Designing a minibinder against a Mycobacteriaceae immunity protein

The target is the Immunity protein 63 domain-containing protein from Mycobacteriaceae.

Target sequence: MSSSDVERYMGSMLAALGFHLDEVDAETMYGERPAWAVFYRGPDCKLQVCWSAREGGVDFMLAPLDAPNEYGLINRSTKWRFMLALSDATDDLGLPPLGAGTDQVWAWRKALFEAHFESAHDALVGKTK

Starting binder sequence: PEVEVTNIYRSEDGLSYFVVFKVDGKKYKAYYVYADGEDEVQLFDLDEDDDPELLENVVIEIVKKTKEAQ

This is the structural model for those sequences.
């Protein structure tokens, strides 16, 4: 559960898409439990990779460039959108087994991002529906 | 309006699920947890004050589909 894992596992892929690490909020709270968020700034949108102990997993969220860097599950500005809700893509990804190692779980998260990012990005920036 | 669960993703600790669903062709995200004999669903970006019958149907469908996937 470390915010540093985001850059470790996804940094090269995100850089290839034009995203630069913008801010890390390594210590916040959601539902009275620990949380963190990692913010990237891309050429035409922002990306947040956030985690909460309450949900037990990582969300990918997108926002316009003028969005504040805020924890996406609270989303006070209403500008942060879930990648999976923006995306019209489908996937048939299996789930990693319970107790899967960190590398295995991150491989699954990267596959999920790869399956949905372009569709979600296009929906966010107002390209085709 | 019809409710369709399209994706279910298990959390790392196996105790909760991220659920993607459609209402009238629009996608939303929820999470579901079963704890202490109770089902708990959190919905995002749906206003429960506008259509409480719809929200009840969404919760029922999320719980049903997530239990089937376990």

All structures and binding effects here are computed predictions, not experimental measurements.

1. What does R10Y/K29R, on strands 1 and 3, do to the starting binder? It is predicted to weaken binding greatly, and the variant cannot be placed reliably. Binder R10 originally lies against target L95 and L98 and hydrogen-bonds to the P96 backbone, while binder K29 pairs with target E55 and D59. Either replacement could be responsible.

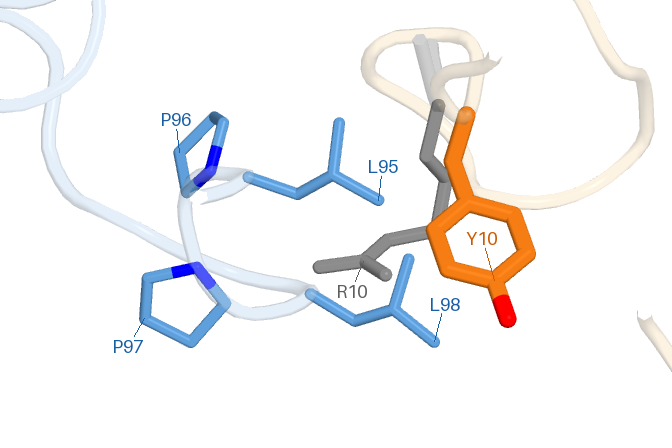
R10Y near target L95, P96 and L98, with the old side chain gray, the new one orange and target residues blue. These views use one predicted model apiece and draw its polar contacts as dashes; the discussion ignores those that don't recur across predictions.

2. How does S16R/K27E, on strands 2 and 3, compare? It comes out behind in the prediction. The arginine trades serine's hydrogen bond to the target E55 backbone for salt bridges with E55 and D59, while the glutamate gives up lysine's contacts with target A85 and S87. The binder also shifts, so the new bridges apparently fail to cover the combined cost.

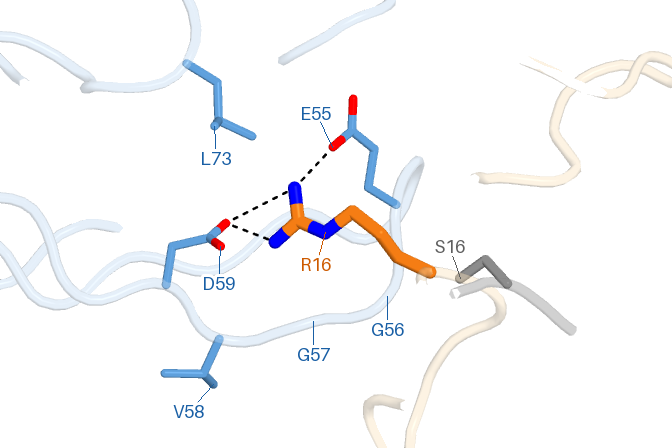
S16R beside target E55, D59 and L73.

3. What about S16E alone? This is computed to be strongly unfavorable, with no dependable binding arrangement. A small hydrogen-bond donor becomes a longer, negative side chain beside target E55, making charge repulsion a plausible cause.

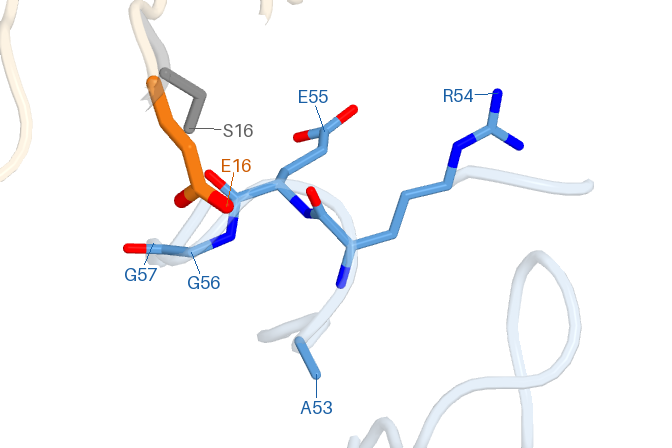
S16E laid onto the earlier design's pose, near target R54, E55 and G56.

4. What follows from F44G, on strand 4? Predicted binding is much weaker, and the binder's placement becomes uncertain. The phenylalanine ring rests against target L73 and F82. Glycine has no side chain to cover that hydrophobic patch and may also loosen the strand.

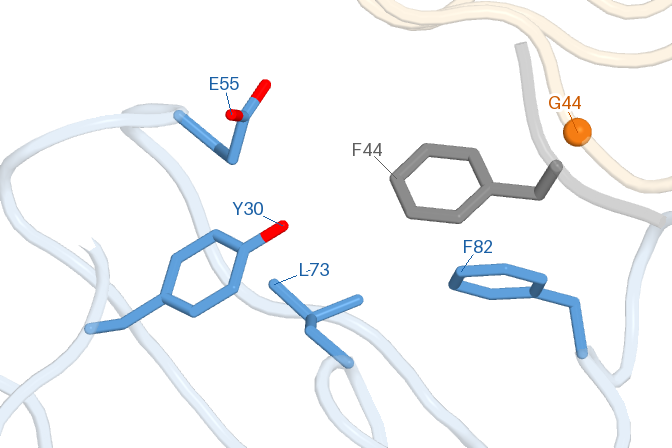
F44G with target Y30, L73 and F82.

5. Does Y28I, on strand 3, make a difference? It is computed to be unfavorable, and no clear docking emerges. The tyrosine only grazes target A85, so its contacts do not explain the result.

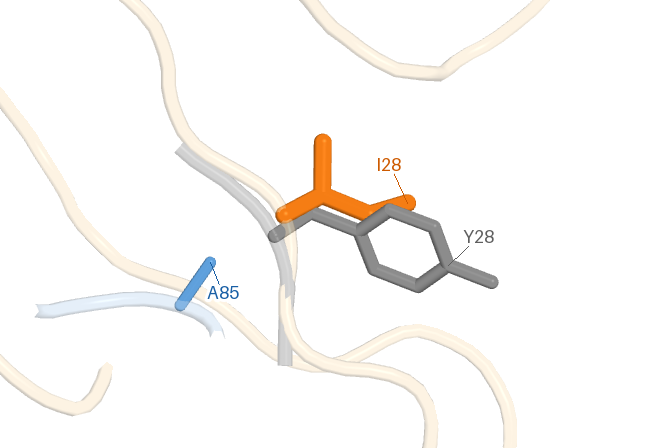
Y28I next to target A85.

6. And Y9N, on strand 1? The variant falls behind in the prediction and lacks a reliable placement. The tyrosine nestles among target L84, L95, W108 and L112 and hydrogen-bonds to D91. Asparagine is probably too short and polar to fill this largely hydrophobic site.

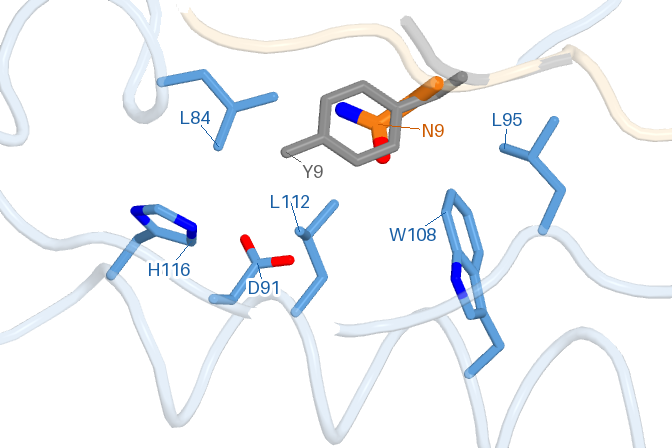
Y9N among target L84, D91, L95, W108 and L112.

7. How does R10K, which keeps the positive charge, fare? It is predicted to weaken binding. Lysine still meets target L95 but loses L98 and the hydrogen bond to the P96 backbone. Arginine's reach and its flat guanidinium group seem to supply something that charge alone cannot.

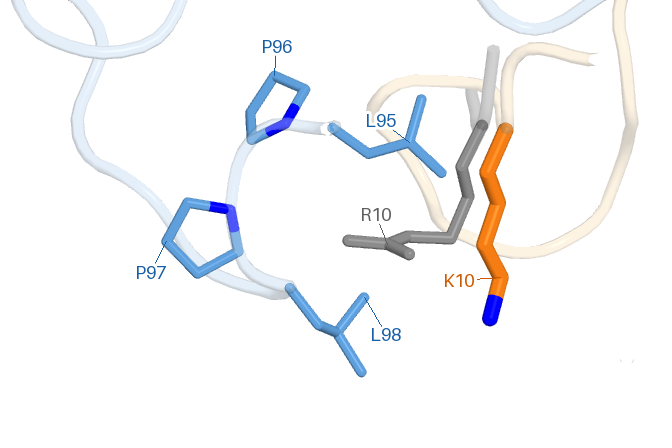
R10K along target L95, P96, P97 and L98.

8. What happens with I8T, on strand 1? It comes out far ahead in the prediction and becomes the working design. Isoleucine has no lasting target contact, and threonine merely brushes target L95, but the binder shifts. Binder Y9 now leans on target D91 and hydrogen-bonds to H116, and binder S11 bonds to the target E55 backbone. Binder F18, V20 and K27 leave target G57, L84 and A85, respectively. The gain may come from this repositioning, though the contacts do not show why threonine prompts it.

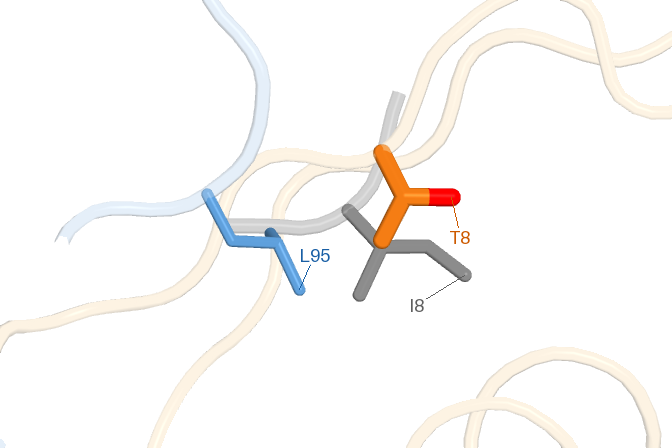
I8T near target L95.

9. With binder T8 in place, what does R10D do? The replacement is computed to be unfavorable. Aspartate contacts target L95 but, like lysine, misses L98 and the P96 backbone. Similar losses with opposite charges suggest that shape and hydrogen bonding matter here.

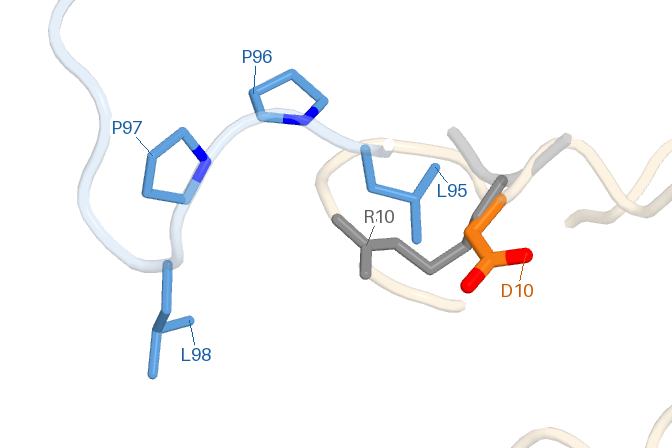
R10D beside target L95, P96 and L98.

10. Where does V20W/V33T, on strands 2 and 3, land? Far behind in the prediction, without a trustworthy placement. In the working design, binder V20 has no stable target partner and binder V33 rests against target E55. Tryptophan may crowd its surroundings, or threonine may disturb that contact, but their effects cannot be separated.

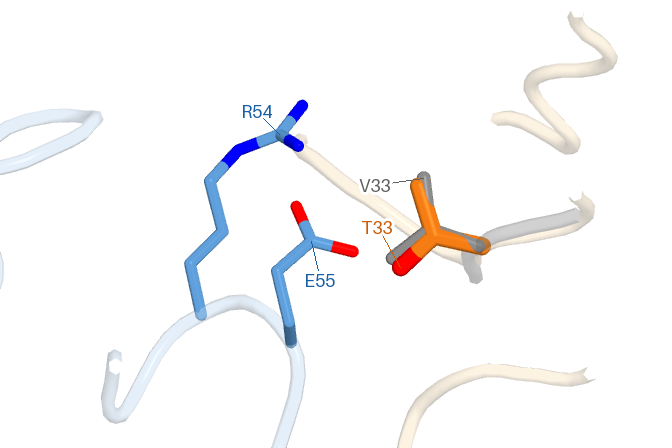
V33T laid onto the earlier design's pose, near target R54 and E55.

11. What comes of R10M/D13H, in strand 1 and the following loop? Binding is predicted to weaken sharply. Histidine preserves aspartate's contacts with target G56, including the bond between backbones. Methionine meets target L95 but loses L98 and the P96 hydrogen bond. That echoes the other losses at binder position 10, although histidine may contribute too.

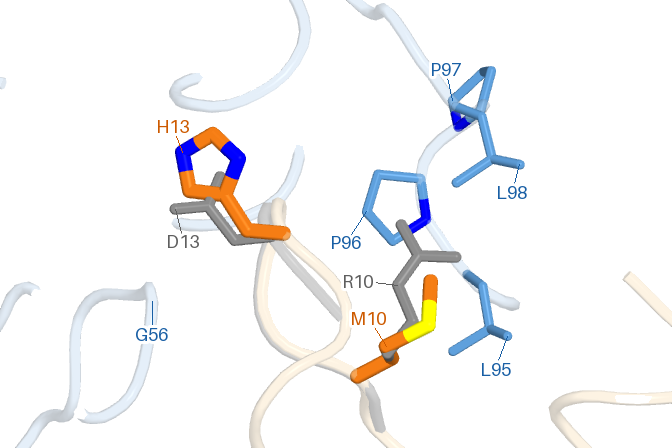
R10M/D13H with target G56, L95, P96 and L98.

12. How do the loop replacements L15R/D45E perform? Together they are computed to be unfavorable. Binder E45 forms a salt bridge with target R81, which aspartate only skims. Binder R15 exchanges leucine's contact with target G56 for hydrogen bonds to the A53 and R54 backbones. However, it approaches the like-charged target R33, and binder D13 loses its backbone bond to target G56. These costs may outweigh the additions.

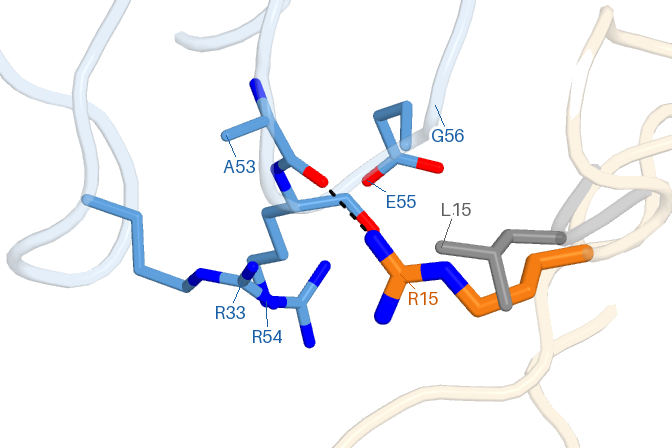
L15R near target R33, A53 and R54.

13. What does E40Q, on strand 4, change? Predicted binding stays about level, and the replacement is not kept. The salt bridge to target R54 becomes a hydrogen bond, while binder D36 picks up a bridge to that same arginine, possibly compensating.

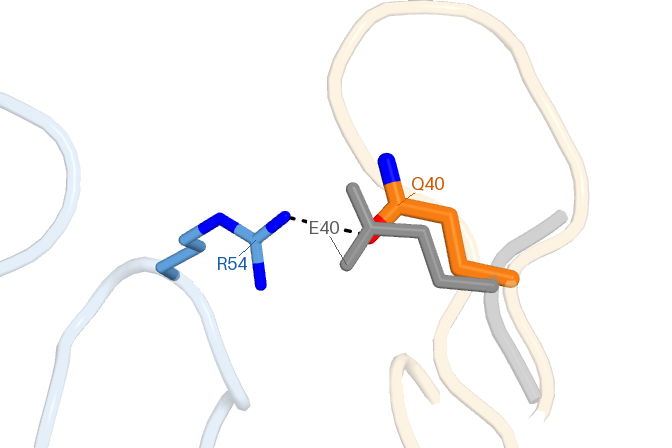
E40Q beside target R54.

14. What about T66V, in the binder's helix? It is computed to be roughly neutral, so the working design stands. Threonine has no persistent target contact and valine only just reaches target L95, probably too lightly for its hydrophobicity to matter.

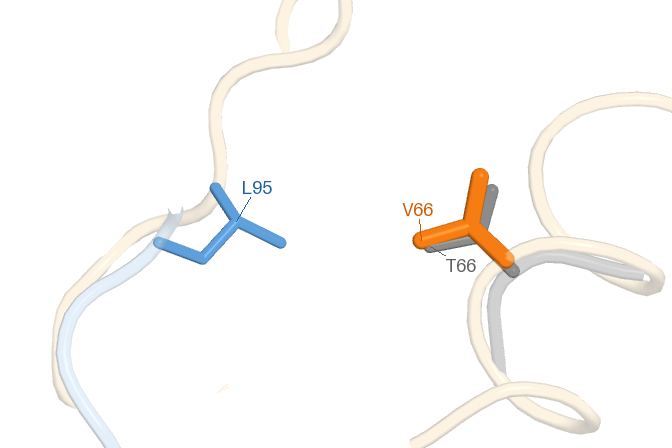
T66V near target L95.

15. Which way does K29H, on strand 3, move the prediction? The variant comes out far behind. In the repositioned working design, lysine hydrogen-bonds to the target A85 and S87 backbones and pairs with D88. The shorter, mostly neutral histidine sits against target F82 instead. The binder shifts, and its S11 and D13 lose their bonds to the target backbone, suggesting that lysine helps hold the wider arrangement.

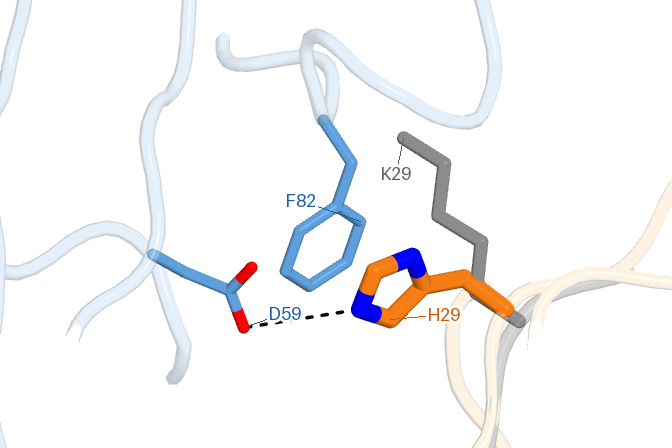
K29H near target D59 and F82, with the old binder laid onto the new pose.

16. What does S11G/Y31K, in a loop and strand 3, do? It is predicted to strengthen binding, and both replacements join the working design. Lysine retains tyrosine's contact with target F82 and replaces its hydrogen bond to E55 with salt bridges to E55 and D59. Glycine gives up serine's bond to the target E55 backbone and lightly brushes G56 and G57. Binder D36 gains a bridge to target R54, while binder E12 leaves target V105. Matching the acidic patch is a plausible benefit, but neither replacement is tested alone.

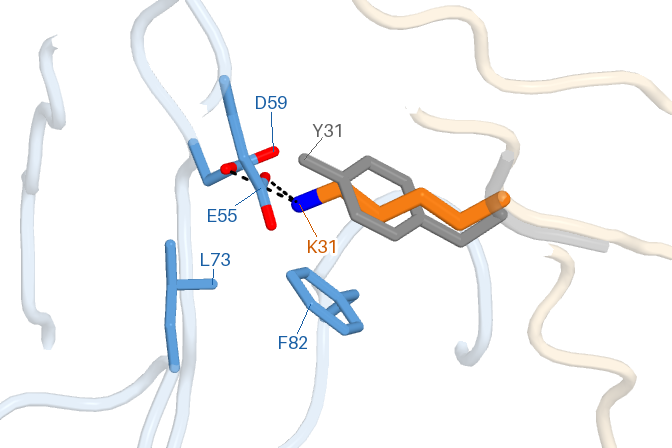
Y31K with target E55, D59, L73 and F82.

The best design overall carries I8T/S11G/Y31K and is predicted to be far ahead of the start, with a confidently modelled interface.

Final binder sequence: PEVEVTNTYRGEDGLSYFVVFKVDGKKYKAKYVYADGEDEVQLFDLDEDDDPELLENVVIEIVKKTKEAQ

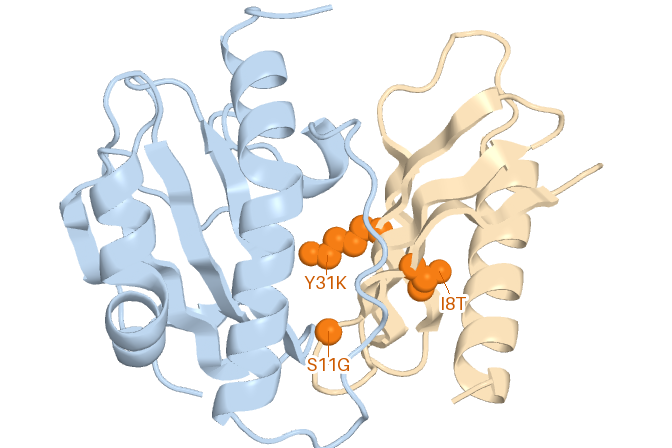
The final complex, with the target pale blue, the binder pale orange and the side chains changed from the start as orange spheres.

What, then, does this target want? The predictions favor aromatic side chains on its hydrophobic patches: binder Y9 against target L84, W108 and L112, with hydrogen bonds to D91 and H116, and binder F44 against target F82. They favor arginine at binder position 10 for the target P96 backbone, and lysine at binder position 29 for target A85, S87 and D88. Binder K31, introduced together with G11, complements target E55 and D59, while binder E12 and D13 bond through their backbones to target G56. Binder T8 and Y28 are preferred despite little direct contact, and positions 40 and 66 tolerate the mild replacements tried.

The predictions argue against shrinking the aromatic anchors, replacing binder R10 or K29, or putting an acid at binder position 16. They also caution against adding salt bridges at the expense of existing hydrogen bonds to the target's backbone.